# Fitting a minibinder to a charged helix of a DUF465 protein

This site asks a binder to cover a strip of hydrophobic side chains while accommodating the arginines and acidic residues around it. It lies mainly along the N-terminal tail and adjoining helix of the target, a DUF465 domain-containing protein from Mesorhizobium. All structures and binding outcomes here are computed predictions, not assay measurements.

Target sequence: MRGRSWIKALRQDEARQVRARIAELERNLTVAFPARGRQLQQDAGHELRNAKFRLERLEECIAAMH

Starting binder sequence: SPSREEMIRLSENFIEALRRLAERVGREGKISDARAVSRMANDLERFVRENRKNFDVDAFDDITEKQLKKVSSETRSEIVDLLEELLDALDA

Co-folded model of the target and the binder:
């Protein structure tokens, strides 16, 4: 069974995926912002806030791993 | 270091924990995740059953890692928590 460095790598990979999703959501909100899509962006805005919170928790967890 | 029998027993406990997670995630309405976690448990259970005599830990870990990519970030984190518990039990 692989060790704790494997767990750290899995969490780092998760963090990379969350960062990529944040970047995608931020681009989508920027494009849709000049149009009527601002009201239709509520779900994207909620997802963005949740993704940022989750990333912060992941980064704290990773930083605590040696 | 744990015996082959102990590694298998602890791997089976992890599989059972995955099934409990799939049930809970399904009750929360995350049906796609529940399906993916159940599939993961099924694949690992089949692997353990078919490879009991020659249990390849690296192959077990490869199946786990491959299936982790198929779940949402939130559910994946819970699976990684369960995996860390397995590693802790193996170190005990």
């Amino acid at each position: 069974m692989r060790g704790r460095s494997w767990i750290k790598a899995l969490r780092q990979d998760e963090a990379r995926q969350v960062r990529a999703r944040i970047a995608e959501l931020e681009r989508n909100l920027t494009v849709a912002f000049p149009a009527r899509g601002r009201q239709l962006q509520q779900d994207a805005g909620h997802e963005l806030r949740n993704a940022k919170f989750r990333l912060e928790r992941l980064e704290e967890c990773i930083a605590a791993m040696h | 270091s744990p015996s082959r029998e102990e590694m298998i027993r602890l791997s089976e406990n992890f599989i059972e924990a995955l099934r409990r997670l799939a049930e809970r995630v399904g009750r929360e309405g995350k049906i796609s995740d529940a399906r993916a976690v159940s599939r993961m448990a099924n694949d690992l259970e089949r692997f353990v059953r078919e490879n009991r005599k020659n249990f390849d830990v690296d192959a077990f870990d490869d199946i786990t890692e491959k299936q982790l990519k198929k779940v949402s970030s939130e559910t994946r984190s819970e699976i990684v928590d369960l995996l860390e518990e397995l590693l802790d039990a193996l170190d005990a």

The 92-residue binder uses helices 3 and 4 to cover the target's Met1, Trp6, Ile7 and Leu10, with carboxylates meeting the target's Arg2, Arg4 and Arg11.

## Trial 1: Asp62 to Glu

Asp62, on binder helix 3, forms a salt bridge with the target's Arg2. Lengthening it to Glu is expected to leave affinity about the same. Glu62 only grazes Arg2, suggesting that this bridge is dispensable, and the starting design stays.

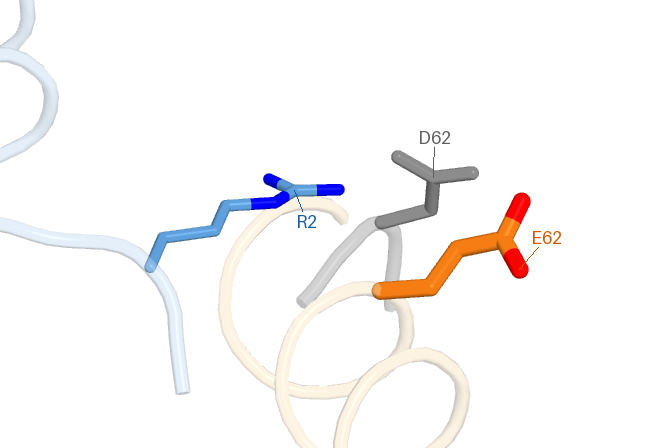
Asp62 to Glu beside the target's Arg2, with the old side chain gray, the new one orange and target residues blue. Throughout, dashed lines are the polar contacts of just the one model drawn; the discussion ignores those that don't recur across predictions.

## Trial 2: Arg76 to Pro

Arg76, on binder helix 4, pairs with the target's Asp13. Introduce Pro and what you get is a steep decline in predicted binding. The variant cannot be placed reliably on the target. Proline lacks the amide hydrogen a helix needs, so it probably distorts helix 4.

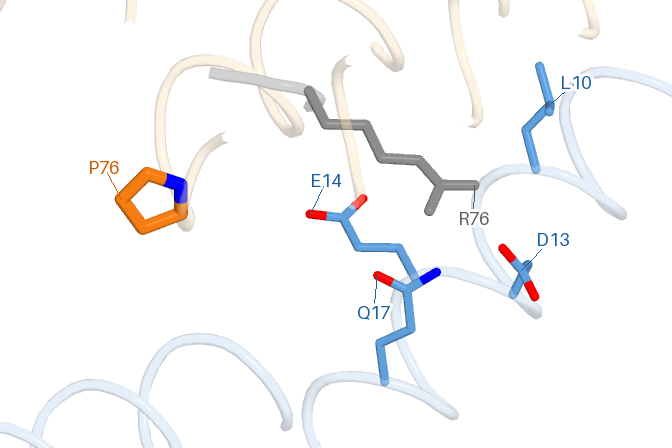
Arg76 to Pro, laid onto the earlier design's pose, near the target's Leu10, Asp13, Glu14 and Gln17.

## Trial 3: Arg76 to Gln and Leu83 to Ile

The binder's Arg76, partner of target Asp13, becomes Gln, while Leu83, against the target's Trp6 and Ile7, becomes Ile. Modeling suggests that the pair greatly loosens binding. No trustworthy arrangement emerges, so the lost charge and the β-branched isoleucine both remain suspects.

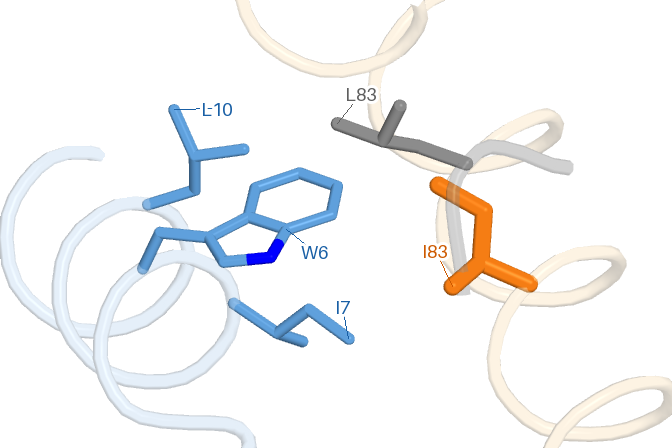
Leu83 to Ile beside the target's Trp6, Ile7 and Leu10.

## Trial 4: Asp61 to Phe

Asp61, on binder helix 3, lies against the target's Met1, Arg2 and Trp6 and hydrogen-bonds to the Arg2 backbone. Substituting Phe is expected to raise affinity, making this the best design so far.

The ring rests on Arg2 and Trp6. The binder's Asp58 takes over hydrogen bonding to Arg2 and its Glu65 bonds to Trp6, though its Phe60, Thr64 and Leu83 give up some packing. An aromatic ring probably suits this sheltered spot better than a carboxylate, which is costly to strip of water.

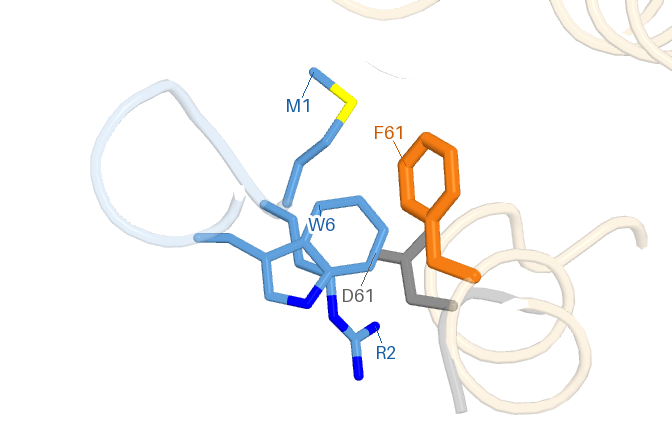
Asp61 to Phe among the target's Met1, Arg2 and Trp6.

## Trial 5: Asn54 to Asp

The binder's Asn54 sits in a loop with no lasting target contact. Put Asp there and you get no real shift in predicted binding. The new charge also stays clear of the target and is not kept.

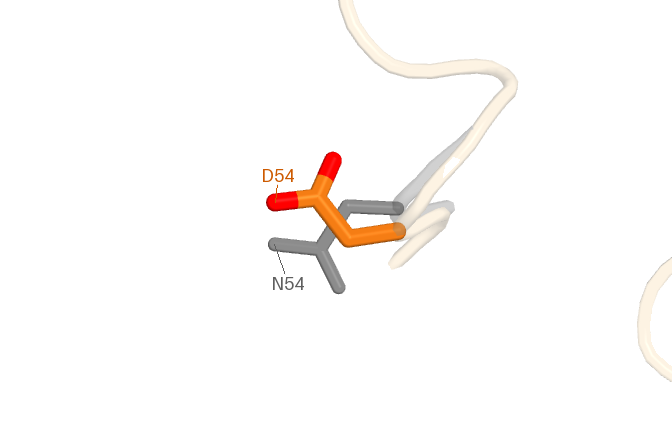
Asn54 to Asp, with no target residue near enough to draw.

## Trial 6: Phe61 to Met and Leu87 to Gln

The binder's Phe61, on target Arg2 and Trp6, becomes Met, and Leu87 on helix 4, covering target Arg2, Gly3, Trp6 and Ile7, becomes Gln. The modeled complex suggests looser binding than in the best design so far.

Met61 keeps the ring's partners. Gln87 hydrogen-bonds to the Gly3 backbone and touches the target's Arg4, but leaves Trp6 and Ile7. That lost hydrophobic cover is the likelier cause, although neither substitution is tested alone.

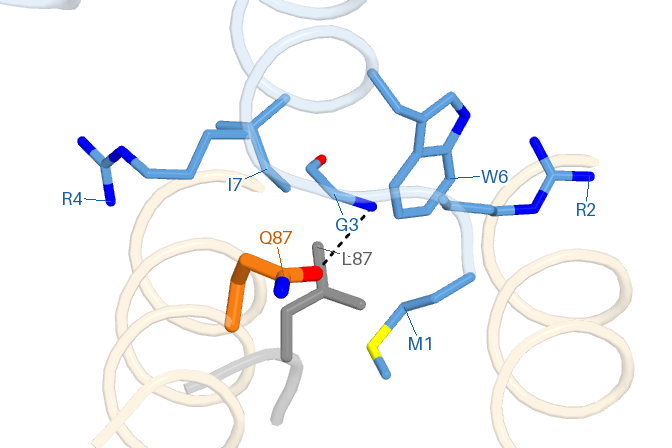
Leu87 to Gln near the target's Gly3, Arg4, Trp6 and Ile7.

## Trial 7: Phe61 to Leu and Asp81 to Glu

Leu replaces the binder's Phe61 against target Arg2 and Trp6, and Glu replaces Asp81, a helix 4 salt-bridge partner of target Arg11. Together they are expected to leave affinity intact, and neither is kept.

Leu61 touches the same residues, while Glu81 hardly meets Arg11. Unless the effects cancel, hydrophobic bulk seems enough at position 61.

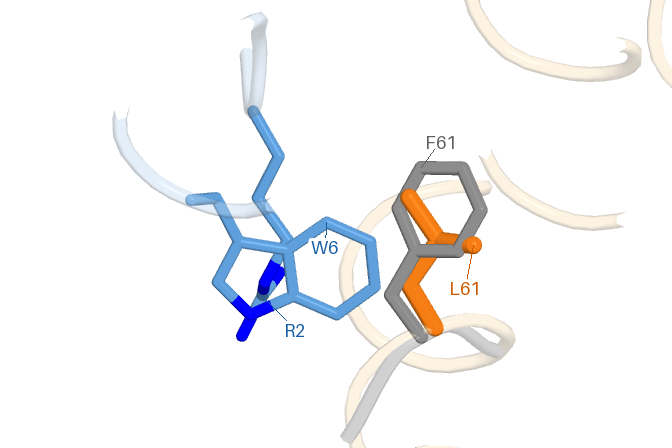
Phe61 to Leu beside the target's Arg2 and Trp6.

## Trial 8: Ser73 to Tyr

Ser73, on binder helix 4, touches the target's Glu14 and hydrogen-bonds to its Arg54. Introduce Tyr and predicted binding scarcely moves, so Ser stays. The ring lies on the target's Val18 instead, and the binder's Glu74 picks up a salt bridge to Arg54, plausibly an even trade.

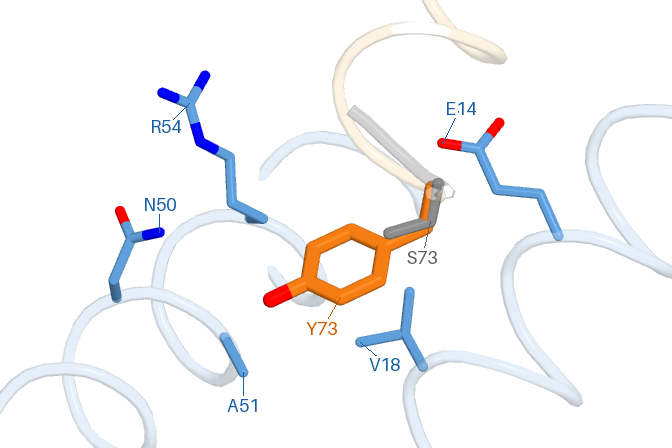
Ser73 to Tyr near the target's Glu14, Val18 and Arg54.

## Trial 9: Ser73 to Thr and Asp91 to His

The binder's Ser73, contacting target Glu14 and Arg54, becomes Thr, and Asp91, which brushes target Met1 from the end of helix 4, becomes His. The modeled complex suggests that the pair tightens binding, and both are carried forward with Phe61.

Thr73 keeps Glu14 and a hydrogen bond to Arg54 while adding target Val18, and the binder's Glu74 settles against Arg54. His91 covers Met1 and hydrogen-bonds to the backbone of target Arg2. Either substitution could supply the gain.

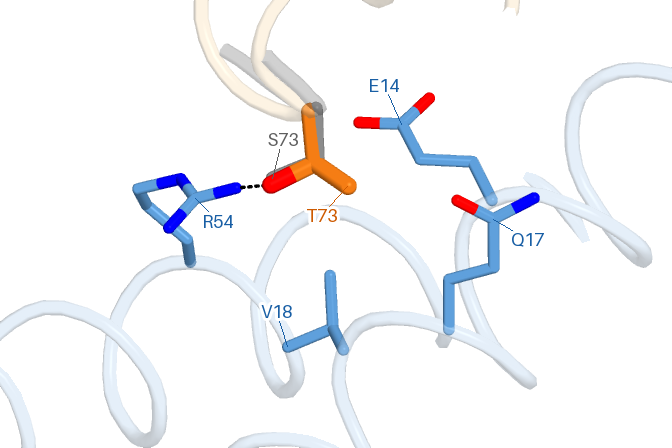
Ser73 to Thr among the target's Glu14, Gln17, Val18 and Arg54.

## Trial 10: Glu74 to Gln

Glu74, on binder helix 4, now lies against the target's Arg54 in a salt bridge. Changing it to Gln is expected to lower affinity. Gln74 makes little contact with Arg54, and the binder's Asp58 and Arg76 shift their hydrogen bonding. Since Gln has nearly the same shape, the missing charge is the likely cause.

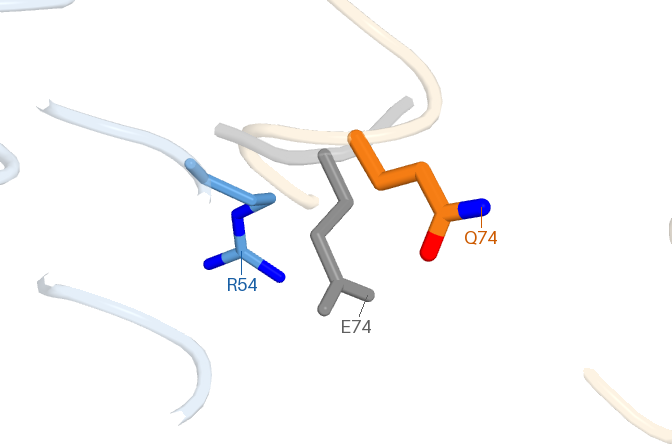
Glu74 to Gln beside the target's Arg54.

## Trial 11: Ser77 to Val

Ser77, on binder helix 4, just skims the target's Glu14. Introduce Val and you get a decline in predicted binding.

Val77 engages Glu14 no better. The binder's Thr73 loses its hydrogen bond to target Arg54 and its Arg76 loses the bridge to target Asp13, although bridges form to target Arg4. A branched side chain may nudge the helix out of position.

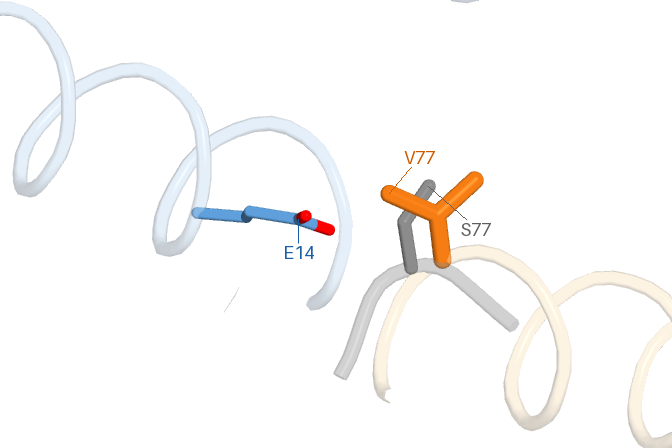
Ser77 to Val beside the target's Glu14.

## Trial 12: Thr73 to His

The binder's Thr73 touches the target's Glu14 and Val18 and hydrogen-bonds to its Arg54. The model suggests that His here loosens binding. It leans on the target's Gln17 and Val18, leaving Glu14 and Arg54. Poorer fit is plausible, but bulk or the lost bond alone cannot explain it, since Tyr is tolerated in place of Ser.

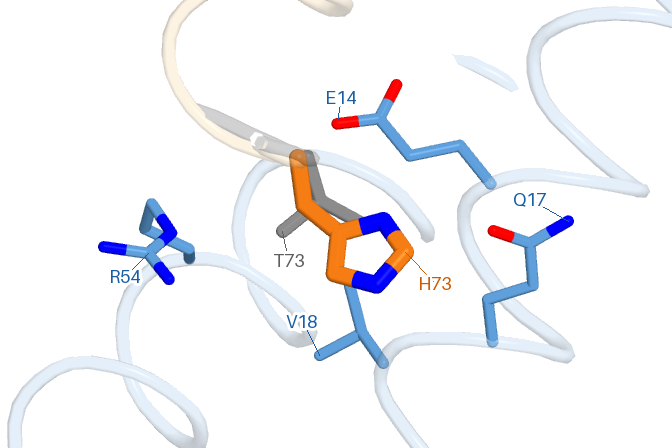
Thr73 to His among the target's Glu14, Gln17, Val18 and Arg54.

## Trial 13: Asp62 to Leu and Glu74 to Lys

The binder's Asp62 and Glu74 form salt bridges with the target's Arg2 and Arg54, respectively. Replacing them with Leu and Lys is expected to lower affinity sharply. Both bridges vanish, as does a backbone hydrogen bond from binder Asp58 to Arg2. Lys74 may also repel Arg54, though the contributions cannot be separated.

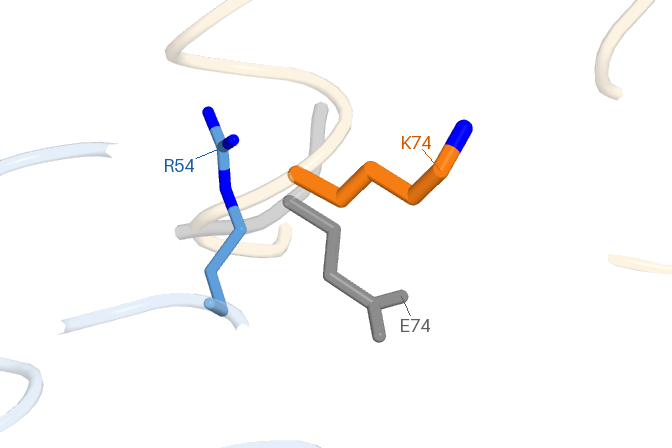
Glu74 to Lys beside the target's Arg54.

## Trial 14: Arg76 to Phe

The binder's Arg76 bridges to the target's Asp13 and hydrogen-bonds to its Gln17. Put Phe there and you get an improvement in predicted binding, so it joins the best design so far.

The ring lies across the target's Leu10, Asp13 and Glu14. The binder's Thr73 shifts to Gln17 and now holds target Arg54 through its backbone. Extending nonpolar cover over Leu10 probably repays more than a salt bridge that competes with water.

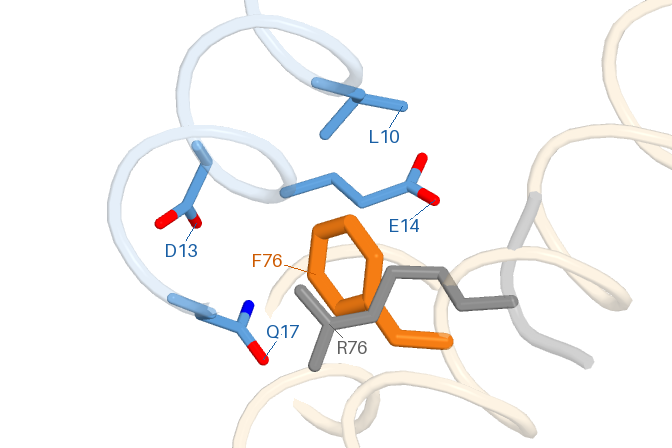
Arg76 to Phe near the target's Leu10, Asp13, Glu14 and Gln17.

## Trial 15: Glu74 to Gln

With Phe76 in place, the binder's Glu74 only grazes the target's Arg54. The modeled complex suggests that Gln leaves binding essentially unchanged, and Glu stays. Gln74 is similarly detached. Unlike in trial 10, there is no salt bridge to lose, which probably explains the difference.

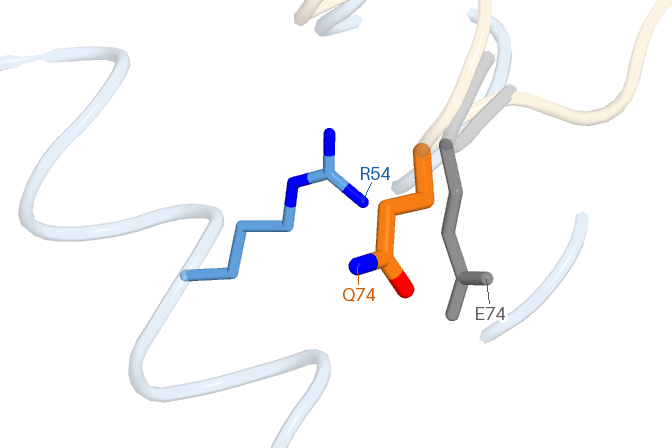
Glu74 to Gln near the target's Arg54.

## Trial 16: Ile31 to Leu

Ile31, on binder helix 2, has no persistent contact with the target. Substituting Leu is expected to leave affinity about the same, and it is not kept. Leu31 also stays off the interface, and the fold presumably absorbs so conservative a change.

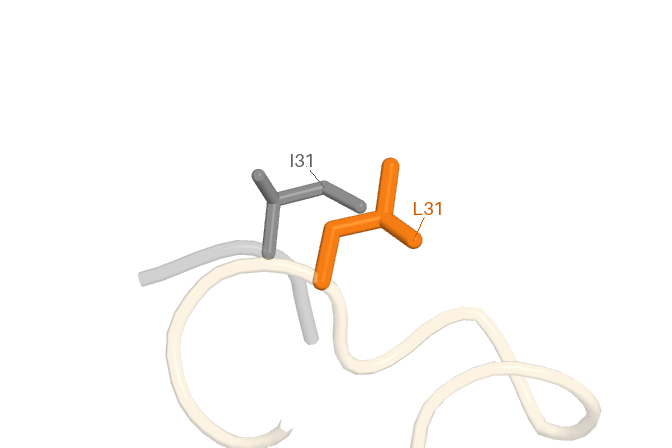
Ile31 to Leu, with no target residue close enough to show.

## Trial 17: Thr73 to Val

The binder's Thr73 touches and hydrogen-bonds to target Gln17, while its backbone bonds to target Arg54. Introduce Val and you get no appreciable shift in predicted binding, so Thr stays. The similarly shaped Val nestles against the target's Glu14, Gln17 and Val18, apparently making up in packing for the lost bonds.

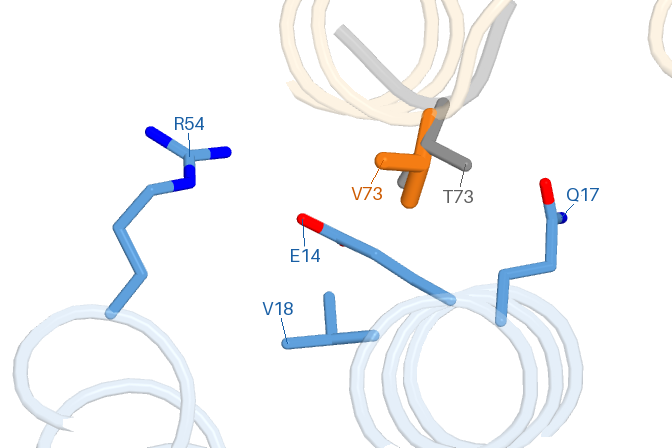
Thr73 to Val among the target's Glu14, Gln17, Val18 and Arg54.

## Trial 18: Phe76 to Val

The binder's Phe76 covers the target's Leu10, Asp13 and Glu14. The model suggests that shrinking it to Val loosens binding. Only a glancing contact with Glu14 remains, so a nonpolar side chain here apparently also needs reach.

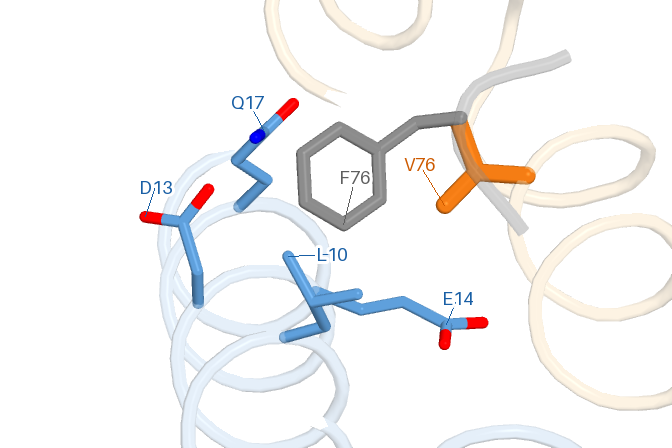
Phe76 to Val near the target's Leu10, Asp13, Glu14 and Gln17.

## What this target wants

The best design overall comes from trial 14 and combines Asp61 to Phe, Ser73 to Thr, Arg76 to Phe and Asp91 to His. It is predicted to bind far better than the start.

Final binder sequence: SPSREEMIRLSENFIEALRRLAERVGREGKISDARAVSRMANDLERFVRENRKNFDVDAFFDITEKQLKKVSTETFSEIVDLLEELLDALHA

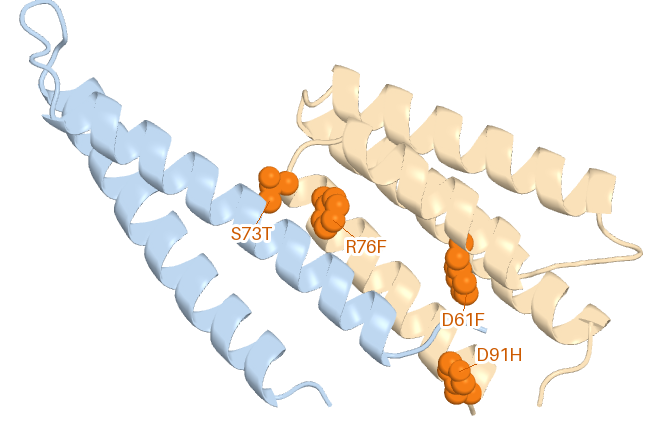
The final complex, with the target pale blue, the binder pale orange and side chains that differ from the start as orange spheres.

The predictions favor large hydrophobic side chains at two binder positions: Phe, or perhaps Leu, at 61 against target Arg2 and Trp6, and Phe at 76 over target Leu10. The binder's Leu68, Val80, Leu83 and Leu87 complete the cover of target Trp6, Ile7 and Leu10. Compact Thr or Val suits position 73. His91 joins the binder's Val57 and Leu90 around target Met1, though its benefit is seen only together with Thr73.

Around this core, the favored design keeps acids facing the target's arginines: Asp62 and Glu65 at Arg2, Asp81 and Glu84 at Arg11, and Asp88 at Arg4. Some bridges appear dispensable, and binder Glu74 seems to matter only when it engages target Arg54.

The predictions disfavor Pro or Val at binder position 76, Val at 77 and His at 73. They also disfavor Gln76 with Ile83, Met61 with Gln87, and Leu62 with Lys74, pairs that warn against disturbing the hydrophobic core or stripping acids from its rim.